# Mutating a minibinder against a Frisingicoccus DUF402 protein

The target is a DUF402 domain-containing protein from Frisingicoccus.

Target sequence: MKGIYTYNGTEYEFEYKTVLTAMQRLMTIMNIEQVLLQDGHYYSLLKDIAIKYYILRAYAPDFEYPTAITDADGDLDWDEIEIFFADTDIYAIIAENADTIQFQEMLENLDNDLAYQTGIDKASITNELIQLIHSYKEILDLYNQNQLTQS

Starting minibinder: SRAKKSLAGLAESGEMTDEELRARAEKVGKDKLLRLIRYRIGKTEKDLAAARSAQNVDQARVAELERRLAFFRKLEQHPILQ

The two are predicted to dock like this:
């Protein structure tokens, strides 16, 4: 599919897909986990930004960032990545157009595996995921409710 | 190992020295770093309000959010970033 996202008030074109293979979903989960599970620690504050980064990479593998996202060592700069996603709607566009069941199952599988690997209760891990899904679903539910009322 | 290179990663550990803060301010720039700190303050304030308004308040989560908020507010006022 082709889409238009906004970053800092400027519109950009991008191409993205709405369905991933099982291997692509597994690799996405593993890539996110490599960020969150380092040095024997669970970096829960990075969860939402790591999800956004790797979801974009999975659904738009040819995506070219309009700003620098690596540091001088060539490593990902999570501060720059967080600033980018704070100033864009690109994640919302992908989350809106991705296959809903597949997308939700992938993020739930991530939470299940994080709970398994860390020993942290799943409810504590899932809180951040529920906020991401509910915020988007709430907007869609309000839209659908308004359409039914007006018909 | 990249988690410790980020503001969010350092906030998770709760271990940021003045030397680490100065190095990050030089790498990223004071203005960008302050913008990111203020973004994190706003997000943490929103999350804390939501956690306090929950029907079944998770006190451990509230306490952690309060700790994170204090961490970011202290950084915002740090002499190195002024």
């Amino acid at each position: 599919m082709k889409g238009i996202y906004t970053y800092n008030g400027t519109e950009y074109e991008f191409e993205y897909k709405t369905v991933l293979t099982a291997m692509q979903r597994l690799m996405t989960i593993m890539n996110i986990e490599q960020v969150l599970l380092q040095d024997g620690h669970y970096y829960s504050l990075l969860k939402d930004i790591a999800i956004k980064y790797y979801i974009l990479r999975a659904y738009a593998p040819d995506f070219e960032y309009p700003t620098a996202i690596t540091d001088a060592d060539g490593d990902l700069d999570w501060d720059e990545i967080e600033i980018f996603f704070a100033d864009t709607d690109i994640y919302a566009i992908i989350a809106e157009n991705a296959d809903t069941i597949q997308f939700q199952e992938m993020l739930e599988n991530l939470d299940n595996d994080l709970a398994y690997q860390t020993g942290i209760d799943k409810a504590s891990i899932t809180n951040e995921l529920i906020q991401l899904i509910h915020s988007y679903k709430e907007i869609l539910d309000l839209y659908n409710q308004n359409q039914l009322t007006q018909s | 190992s990249r988690a410790k290179k980020s503001l969010a990663g350092l906030a998770e550990s709760g271990e940021m020295t003045d030397e680490e803060l100065r190095a990050r301010a030089e790498k990223v720039g004071k203005d960008k770093l302050l913008r990111l700190i203020r973004y994190r303050i706003g997000k943490t304030e929103k999350d804390l309000a939501a956690a306090r308004s929950a029907q079944n308040v998770d006190q451990a989560r509230v306490a952690e959010l309060e700790r994170r908020l204090a961490f970011f507010r202290k950084l915002e006022q740090h002499p190195i970033l002024q």

All structures and outcomes here are computed predictions, and none is an experimental measurement.

1. Q: Lys5Ala removes binder salt bridges to target Asp71, Asp73 and Asp75, while Arg68Met replaces an arginine that hydrogen-bonds to target Ser44 and rests on Leu45. Is that bad news for binding? A: No, the prediction is neutral, and the starting design remains the incumbent. Binder Met68 still meets target Leu45, while the new alanine has no lasting contact. The binder shifts, and a fresh salt bridge from its Lys4 to target Asp39 may offset the losses.

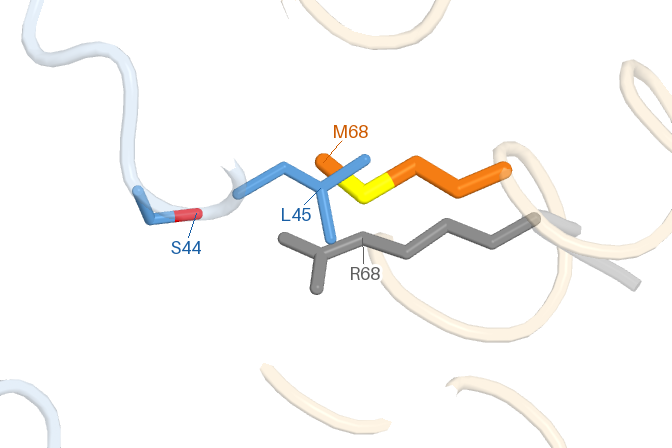
Arg68Met beside target Ser44 and Leu45, with the old side chain gray, the new one orange and target residues blue. In every panel, a dashed line is a polar contact in that particular model; some don't hold up in repeat predictions, and the text doesn't count them.

2. Q: Binder Lys4, in the opening loop, only grazes target Tyr43. Does Lys4Asn improve binding? A: No, it is predicted to be roughly neutral and is not kept. Asparagine grazes the same tyrosine, so the swap probably changes little at this edge.

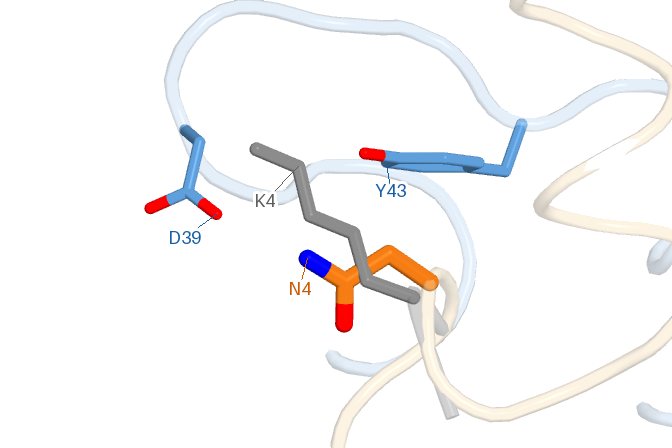
Lys4Asn near target Asp39 and Tyr43.

3. Q: Ser1, at the binder's tip, brushes target Gln38 and Asp39. Is binding lost with Ser1Thr? A: No, predicted binding is preserved, and the incumbent stays. Threonine just reaches target Gln38, and its extra methyl group presumably finds little to rest against.

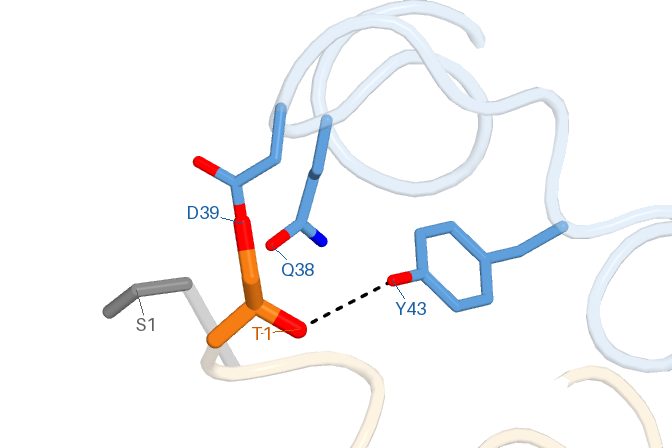
Ser1Thr near target Gln38, Asp39 and Tyr43.

4. Q: Binder Lys5 pairs with target Asp71, Asp73 and Asp75, and binder Leu7, in helix 1, makes a backbone hydrogen bond to target Asp79. Does a candidate with Lys5Thr and Leu7Gln at least equal the incumbent? A: No, it is predicted to fall far short. No reliable bound arrangement emerges. Since losing the lysine was tolerated in candidate 1, suspicion falls on losing the leucine, which may support its helix, but neither mutation is tested alone.

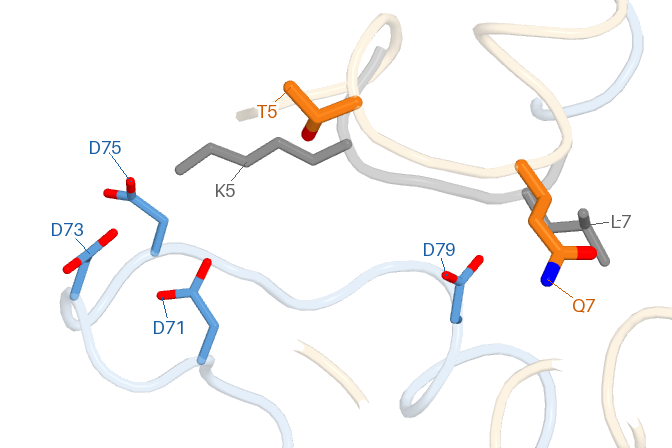
Lys5Thr and Leu7Gln with target Asp71, Asp73, Asp75 and Asp79.

5. Q: Binder Ser6 skims target Leu46, Trp78 and Asp79, while binder Lys32, in helix 3, forms a salt bridge with target Glu80. Is binding worse or better with Ser6His and Lys32Tyr? A: Worse, by prediction. The candidate cannot be placed with confidence, so crowding by the rings and loss of the charge pair are only possible explanations.

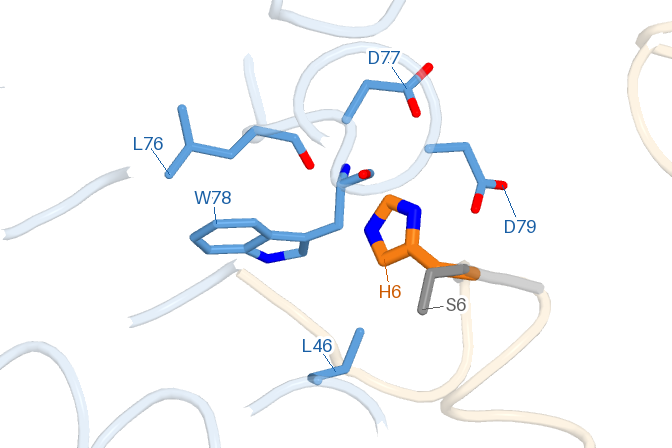
Ser6His among target Leu46, Leu76, Asp77, Trp78 and Asp79.

6. Q: In helix 3, binder Leu36 lies against target Asp79, Glu82 and Ile83, and binder Lys43 hardly reaches target Asp48. How do Leu36Arg and Lys43Arg change affinity? A: They are expected to lower it. The bound geometry is uncertain. Putting a charge in a packed position seems the harsher change, though this pair cannot establish that.

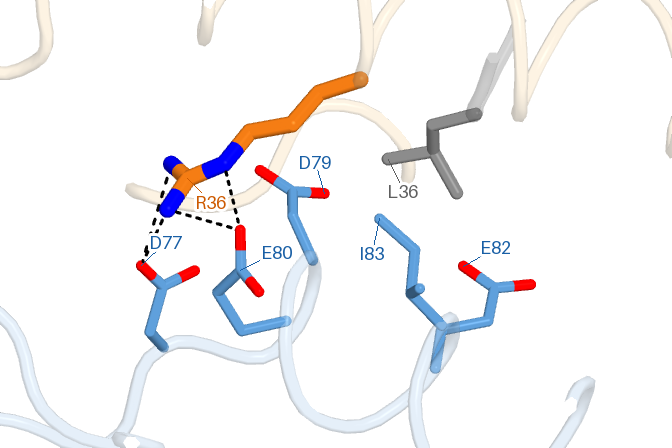
Leu36Arg with target Asp77, Asp79, Glu80, Glu82 and Ile83.

7. Q: Binder Leu7 has its backbone bond to target Asp79, and binder Ala8 sits against target Leu45 and Leu46. Are Leu7Ala and Ala8Gly bad news? A: Yes, predicted binding suffers badly. There is no dependable complex to inspect. Both mutations remove nonpolar surface, and glycine tends to loosen helices, so helix 1 may lose both packing and shape.

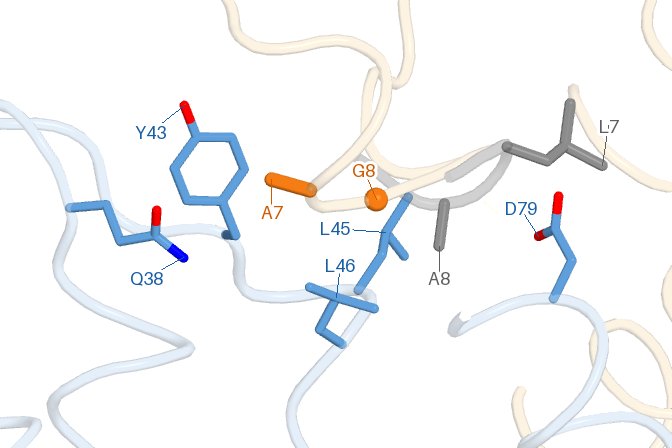
Leu7Ala and Ala8Gly with target Gln38, Tyr43, Leu45, Leu46 and Asp79.

8. Q: Binder Ala8 touches target Leu45 and Leu46, and binder Arg24, in helix 2, pairs with target Asp79. Do Ala8Met and Arg24Lys improve binding? A: Yes, the predicted gain is large, and this candidate becomes the incumbent. Both new residues keep the old partners. Elsewhere, binder Val28 meets target Ile83, and binder Arg40 and Arg61 gain salt bridges to target Asp48 and Glu128, respectively. Better seating overall may explain the gain, but neither mutation can claim it alone.

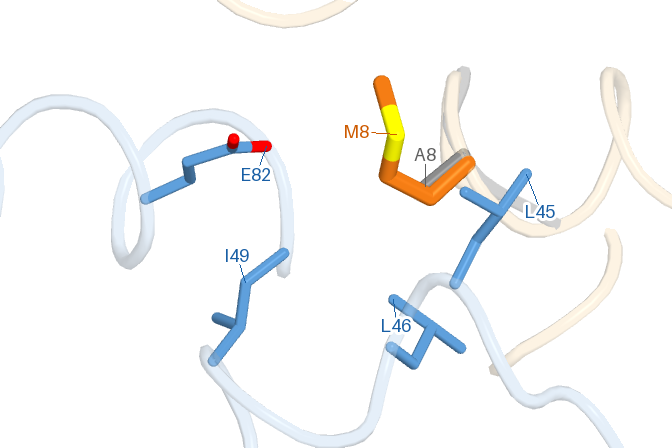
Ala8Met with target Leu45, Leu46, Ile49 and Glu82.

9. Q: In the incumbent's opening loop, Arg2 makes only glancing contact with target Gln38, Asp75 and Trp78. Is binding lost with Arg2Ala? A: Yes, computed binding declines. Alanine stays at the fringe, while salt bridges from binder Lys5 to target Asp73 and binder Arg40 to target Asp48 disappear. The arginine's charge may attract this acidic surface even without close contact.

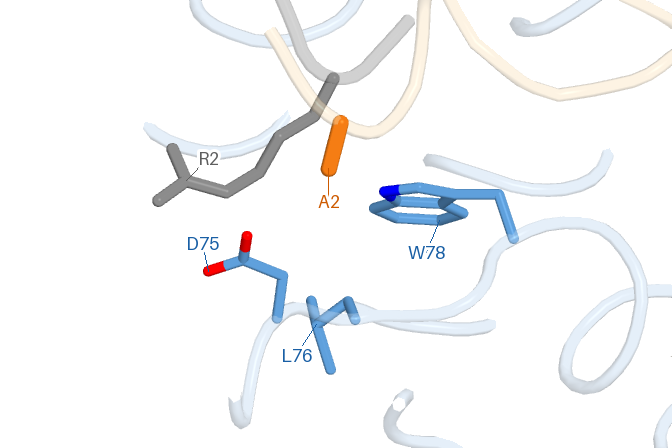
Arg2Ala near target Asp75, Leu76 and Trp78.

10. Q: Binder Ser13, in helix 1, has no stable partner, and binder Val28, in helix 2, leans on target Ile83. With the incumbent as the bar, do Ser13Arg and Val28Leu clear it? A: Yes, they surpass it in the prediction, and both are carried forward. The arginine lies against target His41 and Tyr43, hydrogen-bonding to the latter, while the leucine contacts target Asp79 and Glu80. Longer reach plausibly helps at either position or both.

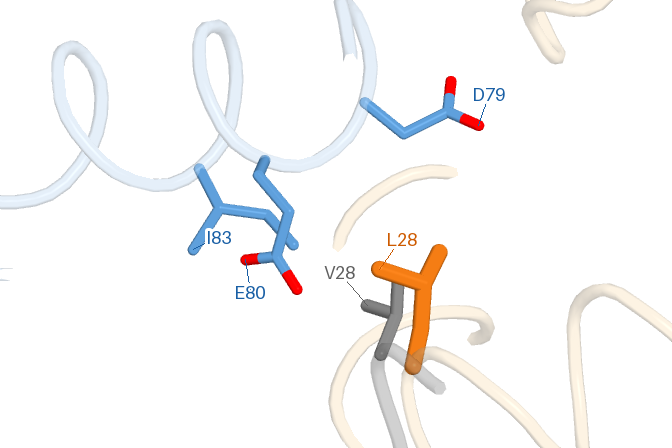
Val28Leu with target Asp79, Glu80 and Ile83.

11. Q: Binder Ala11, in helix 1, lightly touches target Leu45, and binder Lys27, in helix 2, pairs with target Asp77. Is binding worse or better with Ala11Leu and Lys27Asn? A: Neither; modelled binding is about the same, and the incumbent holds. The leucine still only grazes its neighbour, and the asparagine has no steady partner. Gains elsewhere, including a salt bridge from binder Lys32 to target Glu80, may compensate.

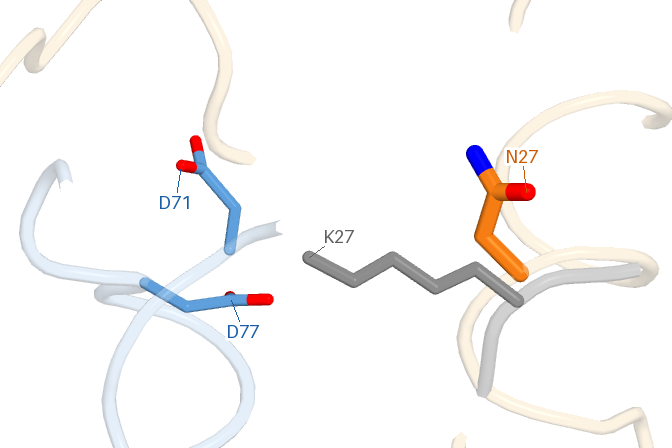
Lys27Asn near target Asp71 and Asp77.

12. Q: Binder Leu36 now rests on target Glu82 and Ile83. How does Leu36Arg alone change affinity? A: It lowers predicted affinity sharply. Arginine keeps both contacts and even adds a salt bridge to target Glu82, so the local contacts do not explain the fall. Perhaps stripping water from a bulky charged group costs more than the bridge repays. Acidic neighbours do not always call for a basic residue.

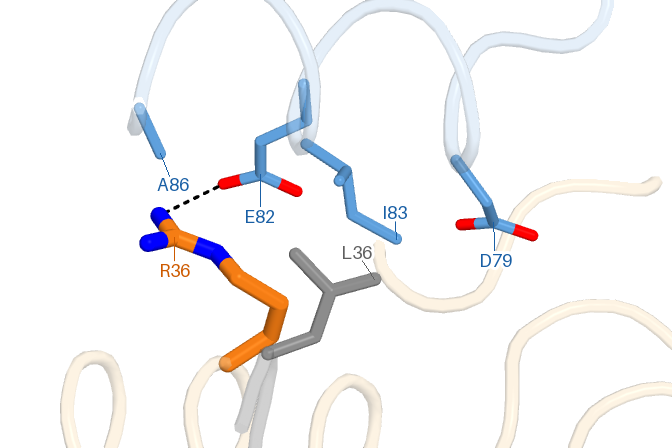
Leu36Arg with target Asp79, Glu82, Ile83 and Ala86.

13. Q: Binder Lys4 brushes target Asp39 and Tyr43, and binder Asp58, in a later loop, hydrogen-bonds to target Ser124. Frankly, are Lys4His and Asp58His bad news? A: Yes, predicted binding suffers greatly. No trustworthy placement is found. The earlier tolerance of asparagine at binder position 4 points tentatively to Asp58His, but histidine could be troublesome at either site.

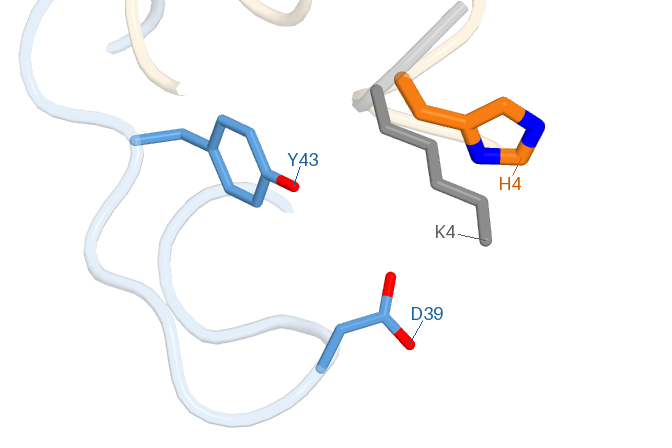
Lys4His near target Asp39 and Tyr43, with the candidate laid onto the earlier design's pose.

14. Q: Binder Met8 lies against target Leu45 and Leu46. Does Met8Ala improve binding? A: Yes, predicted binding improves, giving a new incumbent. Alanine retains target Leu45 and may leave the opening loop room to settle: binder Ala3 trades target Gln38 and Tyr43 for Leu46 and Trp78, and binder Lys4 pairs with target Asp39. This hints that Arg24Lys drove the gain in candidate 8, although the surrounding sequence has since changed.

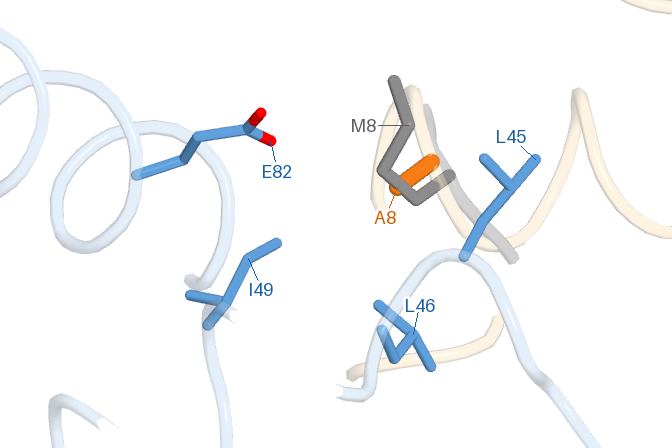
Met8Ala with target Leu45, Leu46, Ile49 and Glu82.

15. Q: Binder Ala8 now sits on target Leu45. Is binding lost with Ala8Asp? A: Yes, computed binding drops steeply. Aspartate presses against target Leu45 and Leu46 and comes close to target Glu82, while the binder's opening loop loses packing against target Trp78. The likely problem is a negative charge placed among nonpolar side chains and beside another acid.

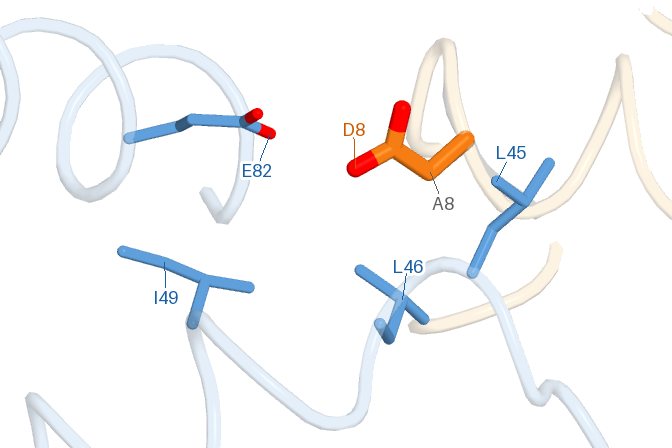
Ala8Asp with target Leu45, Leu46, Ile49 and Glu82.

16. Q: Binder Ala8 touches target Leu45, and binder Lys27 bridges to target Asp71 and Asp77. Is a candidate with Ala8Met and Lys27His at least as good as the incumbent? A: No, it is predicted to fall short. Methionine reaches target Leu46 again as binder Ala3 leaves it, and histidine offers only a hydrogen bond to target Asp77. Candidate 14 suggests methionine is a liability in this setting, and the lost salt bridges may add to the cost.

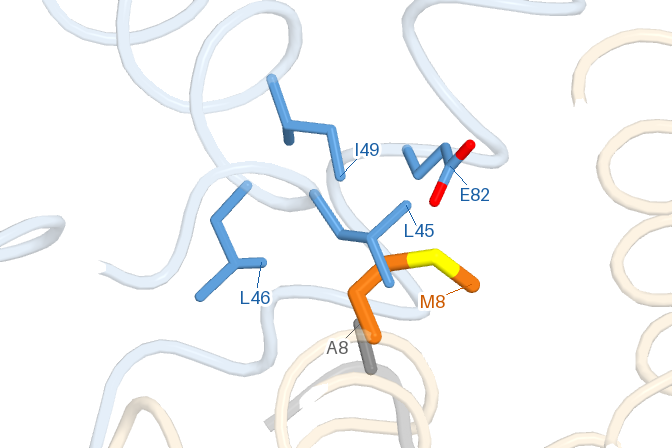
Ala8Met beside target Leu45, Leu46, Ile49 and Glu82.

17. Q: Leu7Lys and Ala8Leu replace the binder residues that make a backbone bond to target Asp79 and touch target Leu45. Is binding worse or better? A: Far worse, according to the prediction. The binder shifts, with the lysine joining target Asp71, Asp73 and Asp75 and the new leucine meeting target Tyr43 and Leu46. The new salt bridges apparently cannot make up for displacing helix 1.

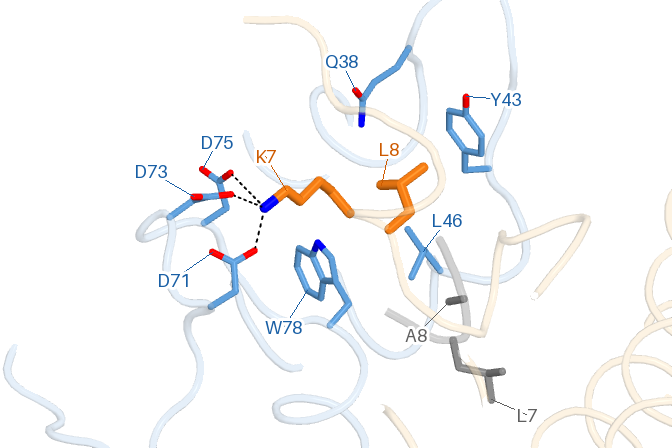
Leu7Lys and Ala8Leu near target Tyr43, Leu46, Asp71, Asp73 and Asp75, with the old binder laid onto the new pose.

18. Q: Binder Leu36 contacts target Asp79, Glu82 and Ile83. A turn along helix 3, binder Arg40 bridges to target Asp48 and Glu82 and hydrogen-bonds to the backbone of target Leu45. How do Leu36Met and Arg40Met change affinity? A: Expected affinity falls a long way. The binder moves, and although its Met36 keeps the old partners, its Met40 merely rests on target Leu45. Losing the arginine's polar network is the likelier cause, though the mutations are not separated.

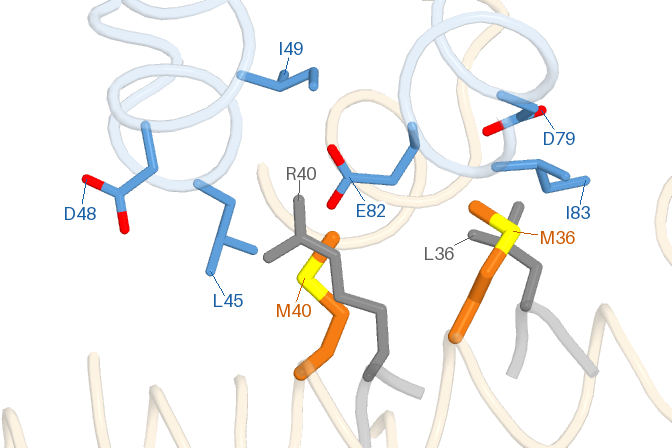
Leu36Met and Arg40Met with target Leu45, Asp48, Ile49, Asp79, Glu82 and Ile83.

19. Q: Binder Asp47, in helix 3, scarcely reaches target Gln131. Is Asp47Asn bad news for binding? A: No, the predicted effect is neutral, and the incumbent stays. Asparagine makes no persistent contact, which suggests that this charge is too peripheral to matter much.

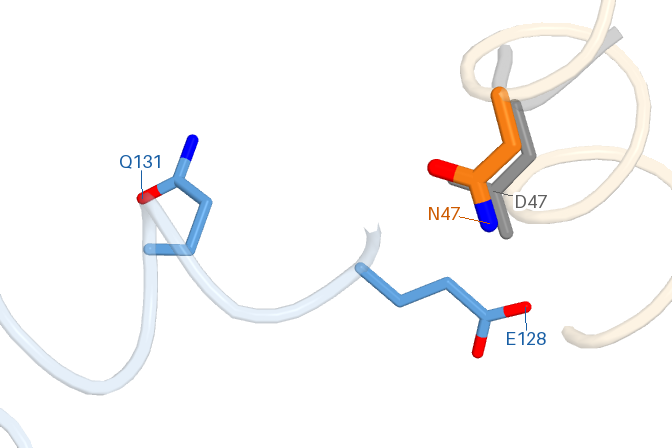
Asp47Asn near target Glu128 and Gln131.

The best design overall is candidate 14, which carries Ser13Arg, Arg24Lys and Val28Leu. Its interface is modelled with confidence, and it is predicted to bind far better than the start.

Final sequence: SRAKKSLAGLAERGEMTDEELRAKAEKLGKDKLLRLIRYRIGKTEKDLAAARSAQNVDQARVAELERRLAFFRKLEQHPILQ

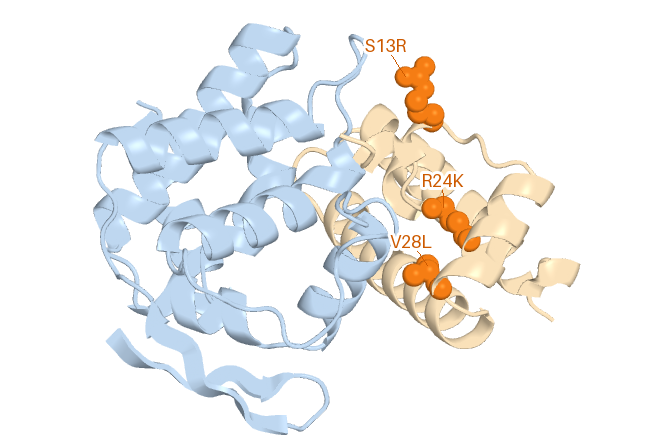
The whole final complex, with the target pale blue, the binder pale orange and side chains that differ from the start as orange spheres.

What does this target want from a binder? The predictions favor basic side chains facing its acids: binder Lys24, Lys27, Lys32 and Arg35 meet target Asp79, Asp77, Glu80 and Asp87, respectively, and binder Arg40 spans target Asp48 and Glu82. They also favor keeping binder Arg2, despite its slight contact. Binder Glu12 and Arg13 supply hydrogen bonds around target Tyr43 and Ser44, and binder Leu28 packs beside target Glu80, though their individual worth is untested.

Within that charged surface, the predictions favor nonpolar binder residues: a small alanine at position 8 against target Leu45, leucine at 36 against target Glu82 and Ile83, and probably leucine at 7, since every candidate replacing it fares far worse, always alongside another mutation. They argue against an acid at binder position 8, arginine at 36 and, less certainly, bulk at 8 or giving up the arginine at 40.